Scientist: The target is a bacterial cyclophilin-like domain-containing protein, possibly just one domain of it.

Its sequence is: MKKMKITANDRHFTANLEENATTAALLSQLPLTLPMLNLYNRELTYRFQQALPANEAHTTGYAVGDIAYWTPRHSLVIFYEQTGEVISNLQKIGHINAGDLKQFRSSRNIKMQFEED

The starting 77-residue minibinder is: SAEGRRVRLAHMNTRNYVQGAKDDIEYFRDEIASGLATEARKAFYRREIADAERRLPHLRRRARRLLRAVRWYRAHD

The two are predicted to dock like this:
């Protein structure tokens, strides 16, 4: 089980990563510091210019703490709020297993650091 | 009612998408204006802006339709 350390505003989060082509590609680029957009009162997201591989994307719901890649806009997504929606073309890549996500409900964009743990 | 709750959530979600499209436009316009991006990155940002501008009228119409439904359920639930 691969793990990823995430740092935002001096807070630390740990995610368990699934093993798939998307997580392999993401890990190969770490460490990253990304300007995450805070959108829809639901998610933090960063849109890569180039697509990551995503061979298991499908239409699905999500859980708070899920980390995913949304293929249509090449987006790394962290969900901090459940809106009850089902999202097409969503590749799950991991889940935050430790850390308080309520701080992200502030609607503010946030710079996040991603490191292989 | 369960249907009334679903309509209120759909309305709230749609309003959040309206704001998200506006936020996209502002963010990517600022990125272009910063002068730090390559021409290839600016072209990417312009496509993101165009997509957001295309989505906005549809999202606004959906939000208005959902608001009318929210009001109906408030009056009859």
């Amino acid at each position: 089980m691969k793990k990823m350390k995430i740092t935002a505003n001096d807070r630390h989060f740990t995610a368990n990563l699934e093993e798939n082509a998307t997580t392999a590609a993401l890990l190969s680029q770490l460490p990253l510091t990304l300007p995450m957009l805070n959108l829809y009162n639901r998610e933090l997201t960063y849109r890569f210019q180039q697509a990551l591989p995503a061979n298991e994307a499908h239409t699905t719901g999500y859980a708070v703490g899920d980390i995913a890649y949304w293929t249509p806009r090449h987006s790394l997504v962290i969900f901090y709020e459940q809106t009850g929606e089902v999202i097409s073309n969503l590749q799950k890549i991991g889940h935050i297993n430790a850390g308080d996500l309520k701080q992200f409900r502030s609607s503010r964009n946030i710079k996040m650091q991603f490191e292989e743990d | 009612s369960a249907e009334g709750r679903r309509v209120r959530l759909a309305h709230m979600n749609t309003r959040n998408y309206v704001q998200g499209a506006k936020d996209d436009i502002e963010y990517f316009r600022d990125e272009i204006a910063s002068g730090l991006a390559t021409e290839a990155r600016k072209a990417f940002y312009r496509r993101e802006i165009a997509d957001a501008e295309r989505r906005l009228p549809h999202l606004r119409r959906r939000a208005r339709r959902l608001l009318r439904a929210v009001r109906w359920y408030r009056a009859h639930d």

Where does it sit?

Colleague: Two binder helices cover target strands bearing Pro35, Leu37 and Arg47, and loops bearing Tyr40, Asn41, Gln49, Arg73 and Glu85. All structures and binding effects here are computed predictions, not measurements.

Scientist: Each trial is compared with the parent sequence, the best so far. Will the target be bound less tightly after R41E+R47A?

Colleague: Yes, far less tightly, as predicted. Binder Arg41 hydrogen-bonds to target Gln49, while the binder's own Arg47 has no steady contact. The variant has no reliable pose, and this trial cannot separate the mutations.

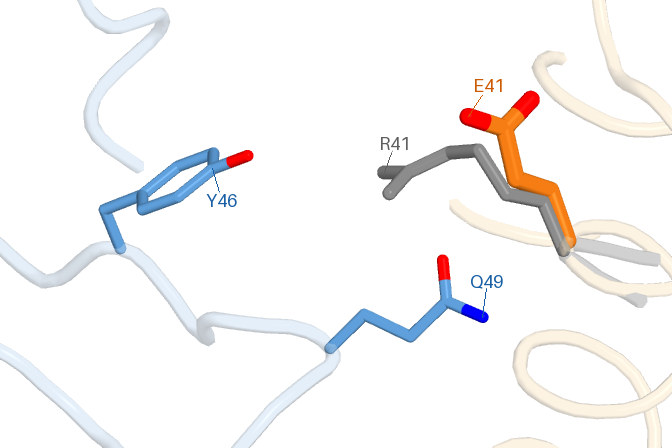
R41E overlaid on the parent's pose near target Tyr46 and Gln49, with the old side chain gray, the new orange and target residues blue. Each close-up shows one of several predicted models, with close polar atoms joined by dashes; the text counts only contacts that most of the models share.

Scientist: R41Y would impair recognition of the target. True?

Colleague: True, predicted recognition suffers greatly. Tyrosine replaces the flexible, positive side chain that reaches target Gln49, and the binder's placement becomes uncertain.

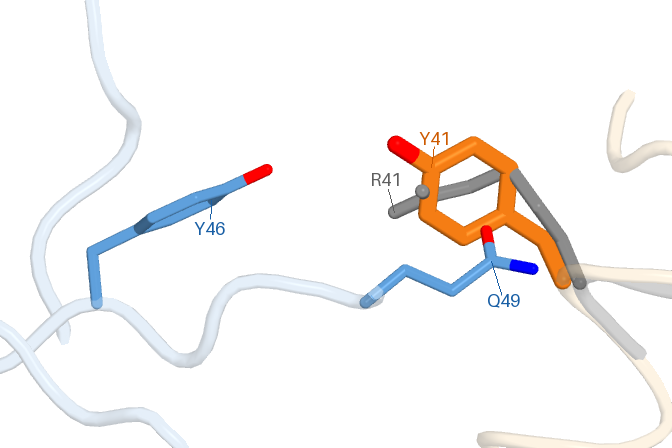
R41Y overlaid on the parent's pose near target Tyr46 and Gln49.

Scientist: Weaker or stronger: the binder with Y27F+R55E?

Colleague: Weaker, by prediction. Binder Phe27 keeps tyrosine's contact with target Leu37 and adds Pro35, while Glu55 removes a like charge near target Arg73 but only grazes it. Binder Arg41 gains contacts too, so the contacts leave the decline unexplained.

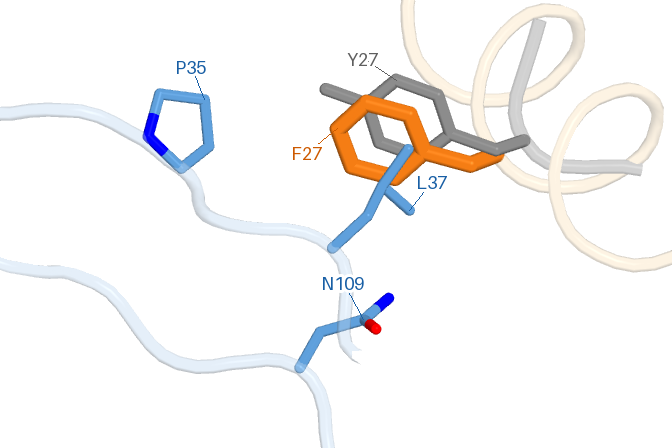
Y27F with target Pro35, Leu37 and Asn109.

Scientist: Is binding increased, decreased or unchanged by R41E alone?

Colleague: Sharply decreased in the prediction, with no dependable pose. In this parent, reversing the charge of the residue bonded to target Gln49 is costly even without R47A.

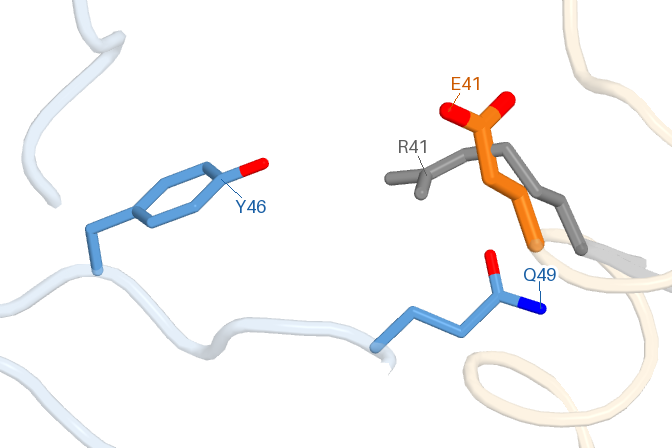
R41E overlaid on the parent's pose beside target Tyr46 and Gln49.

Scientist: Would M12R hurt the binder's grip?

Colleague: No, it is predicted to improve it, and M12R joins the parent sequence. Binder Met12 has no steady contact, and arginine only brushes target Thr83, which hardly explains the gain.

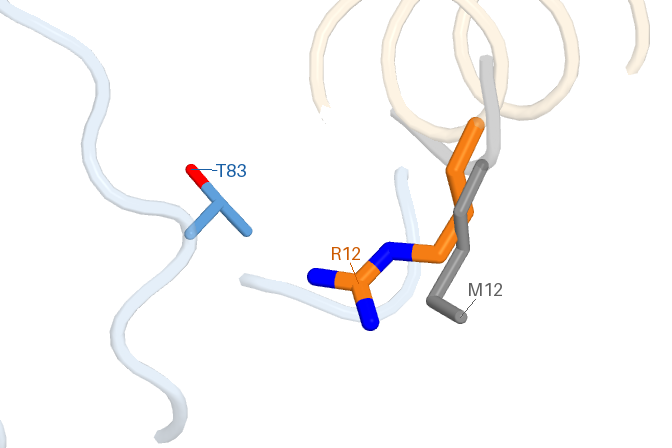
M12R with target Thr83.

Scientist: Will the target be bound less tightly after N16S?

Colleague: Yes, much less tightly in the model, with no trustworthy pose. Binder Asn16 hydrogen-bonds to target Asn41 and the Tyr40 backbone. Serine is probably too short to bridge them as the amide does.

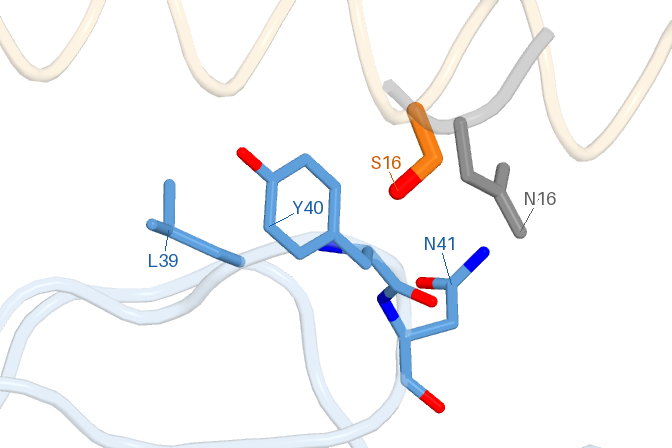
N16S with target Leu39, Tyr40 and Asn41.

Scientist: N13Y+N16L would impair recognition. True?

Colleague: True, predicted recognition falls steeply and the pose is unresolved. Binder Asn13 hydrogen-bonds to the target's Thr83 backbone and rests against Glu85. Leucine at 16 cannot make the amide's bonds to target Tyr40 and Asn41, a plausible cause, though neither mutation is isolated.

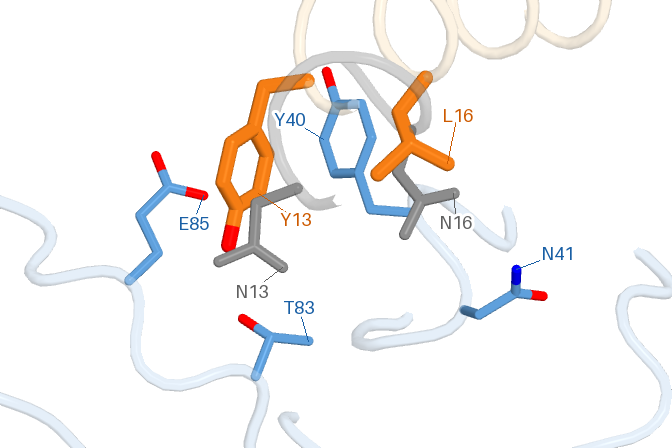
N13Y+N16L with target Tyr40, Asn41, Thr83 and Glu85.

Scientist: Weaker or stronger with A40K?

Colleague: Neither, by prediction, so the parent sequence stays. Binder Ala40 skims target Gln49, and the longer lysine lies against it, apparently to little benefit.

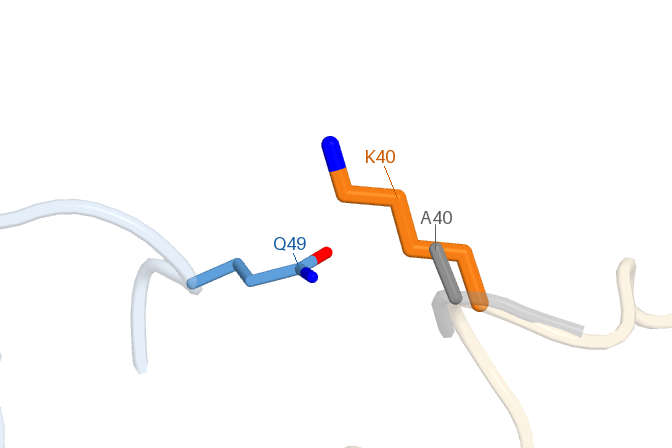
A40K with target Gln49.

Scientist: How would you classify the effect of R41V+E48F on binding?

Colleague: Predicted binding is greatly decreased, with no reliable placement. Binder Arg41 now only grazes target Tyr46 and Gln49, while Glu48 forms salt bridges with target Arg47 and Arg73. Phenylalanine cannot keep those, but its bulk or the valine could also be responsible.

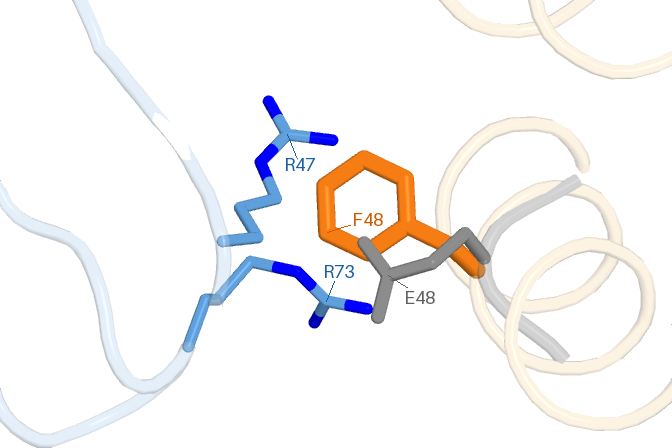
E48F overlaid on the parent's pose near target Arg47 and Arg73.

Scientist: Would D24K hurt the grip?

Colleague: Yes, modelled binding weakens severely and the pose becomes uncertain. Binder Asp24 forms a salt bridge with target Arg47, so lysine probably turns attraction into repulsion.

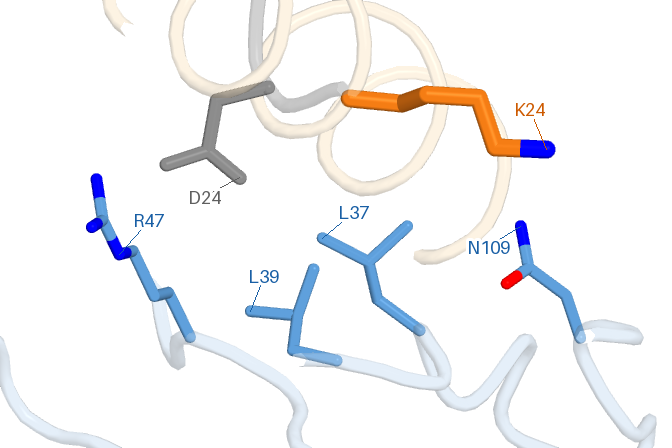
D24K with target Leu37, Leu39, Arg47 and Asn109.

Scientist: Will the target be bound less tightly after D24E?

Colleague: No, more tightly in the prediction, and D24E is carried forward. Glutamate keeps the salt bridge to target Arg47, packs against it and Leu39, and hydrogen-bonds to Tyr40. Its extra methylene seems to give the same charge a better reach.

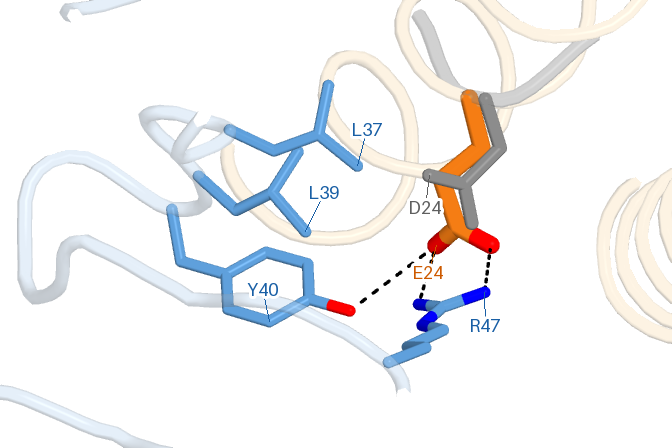
D24E with target Leu37, Leu39, Tyr40 and Arg47.

Scientist: F44Y would impair recognition. True?

Colleague: Not true; predicted recognition stays about steady, and the binder keeps Phe44. That ring lies against target Arg47 and Gln49. Tyrosine lies against Phe48 and Gln49 and hydrogen-bonds to the Phe48 backbone, apparently an even trade.

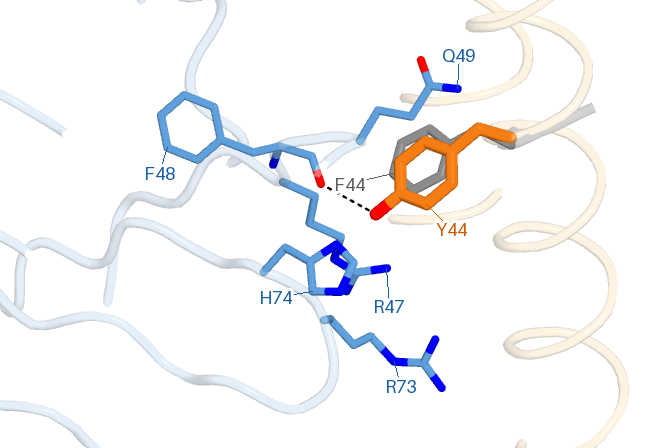
F44Y with target Arg47, Phe48, Gln49, Arg73 and His74.

Scientist: Weaker or stronger with E31L+R41E?

Colleague: Stronger, as computed, and both enter the parent sequence. Binder Glu31 has no steady contact, whereas leucine meets the nonpolar ring of target Pro35. Binder Arg41 brushes target Tyr46 and Gln49, and Glu41 only Gln49, while binder Glu24 loses its packing against target Leu39.

The new hydrophobic contact may help, but neither mutation can take the credit alone. R41E is costly in the starting design, so its effect seems to depend on the surrounding sequence.

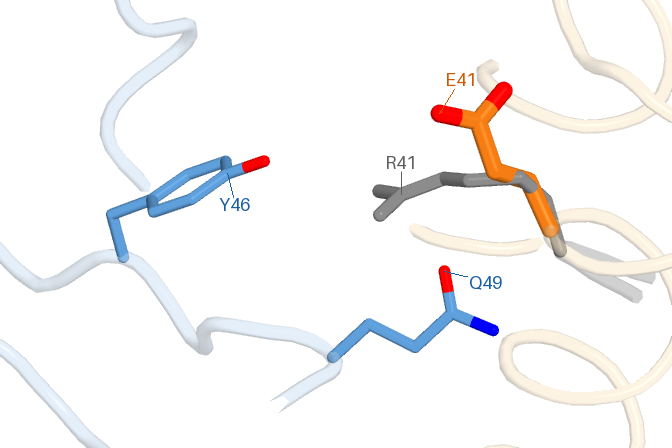
R41E with target Tyr46 and Gln49.

Scientist: Is binding increased, decreased or unchanged by D51Q?

Colleague: Essentially unchanged in the model, so binder Asp51 stays. Glutamine still lies against target Arg73, with a hydrogen bond replacing the salt bridge, and binder Glu24 regains target Leu39. A neutral polar partner seems sufficient here.

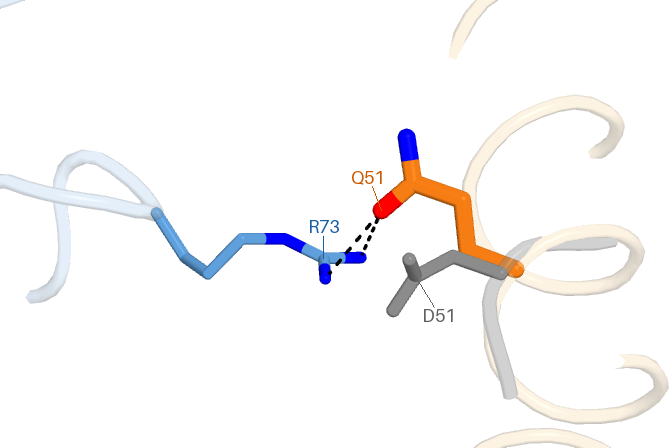
D51Q with target Arg73.

Scientist: Would Y27R hurt the grip?

Colleague: Yes, it is expected to weaken binding. Binder Tyr27 now covers target Pro35 and Leu37 and hydrogen-bonds to the Pro35 backbone. Arginine keeps Leu37 and bonds to target Asn109 but gives up Pro35. Added packing by binder Asn16, Glu24 and Phe28 apparently cannot compensate.

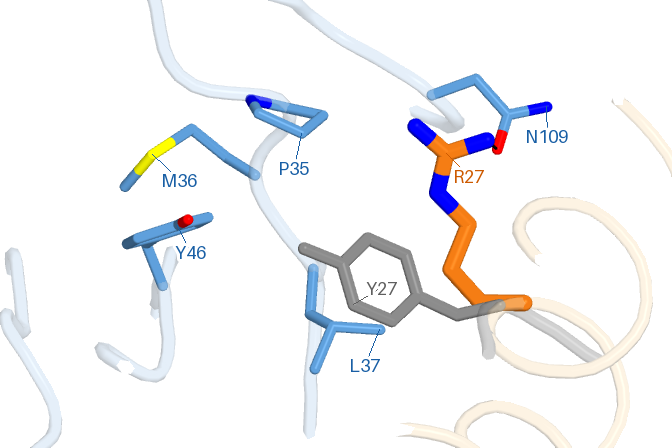
Y27R with target Pro35, Met36, Leu37, Tyr46 and Asn109.

Scientist: Will the target be bound less tightly after N13Y alone?

Colleague: No, about equally tightly by prediction, and binder Asn13 stays. In this parent it only rests against target Glu85. Tyrosine adds packing and a backbone hydrogen bond at target Thr83, but binder Tyr17 loses its bond to target Arg42. This tolerance points toward N16L in the earlier pair, although the parent differs.

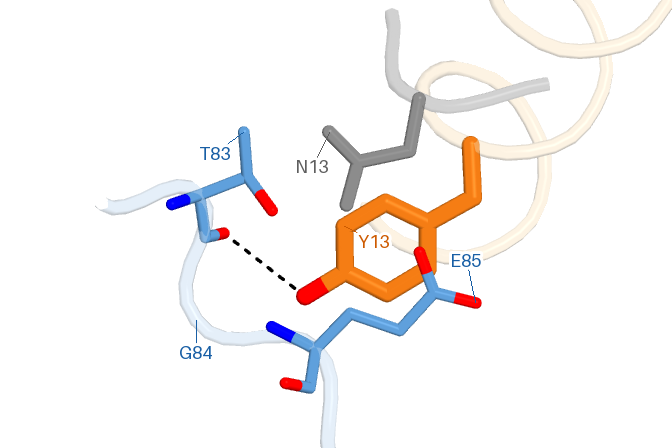
N13Y with target Thr83, Gly84 and Glu85.

Scientist: E48L would impair recognition. True?

Colleague: Not true; computed recognition holds roughly steady, and binder Glu48 stays. Leucine trades the salt bridges with target Arg47 and Arg73 for packing against both. Nearby packing shifts, and binder Arg55 no longer sits close to the like charge of target Arg47. These changes may offset the loss, so missing salt bridges alone probably do not explain R41V+E48F.

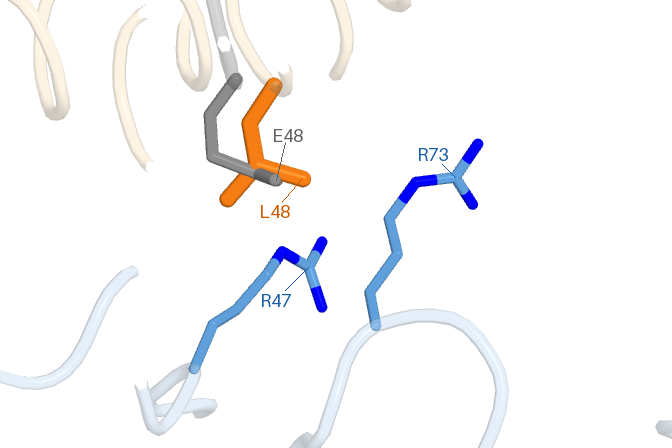
E48L with target Arg47 and Arg73.

Scientist: Which design ranks best overall?

Colleague: The one with M12R+D24E+E31L+R41E, predicted to be far better than the start, with a confidently modelled interface.

Its sequence is: SAEGRRVRLAHRNTRNYVQGAKDEIEYFRDLIASGLATEAEKAFYRREIADAERRLPHLRRRARRLLRAVRWYRAHD

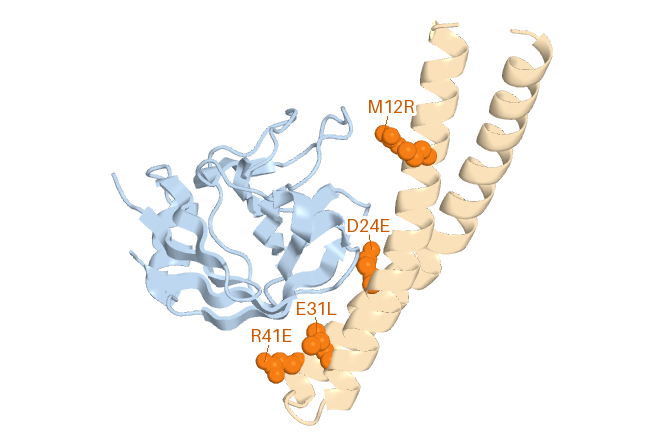
The whole final complex, with the target pale blue, the binder pale orange and side chains that differ from the start as orange spheres.

Scientist: What does this target want from a binder?

Colleague: On the binder's first helix, the predictions favor an acid at 24 facing target Arg47, preferably glutamate, and asparagine at 16 for target Tyr40 and Asn41. They favor tyrosine at 27 over target Pro35 and Leu37, possibly helped by leucine at 31, and arginine at 12 for unclear reasons. Binder Tyr17 bonds to target Arg42 and Glu85, but no trial varies it.

The second helix seems more tolerant: phenylalanine or tyrosine at 44 beside target Gln49, glutamate or leucine at 48 against the two target arginines, and aspartate or glutamine at 51 for target Arg73.

The predictions disfavor lysine at binder position 24, losing the amide at 16 and arginine at 27. Replacing binder Arg41 calls for caution, since it is tolerated only as glutamate alongside the other three retained mutations.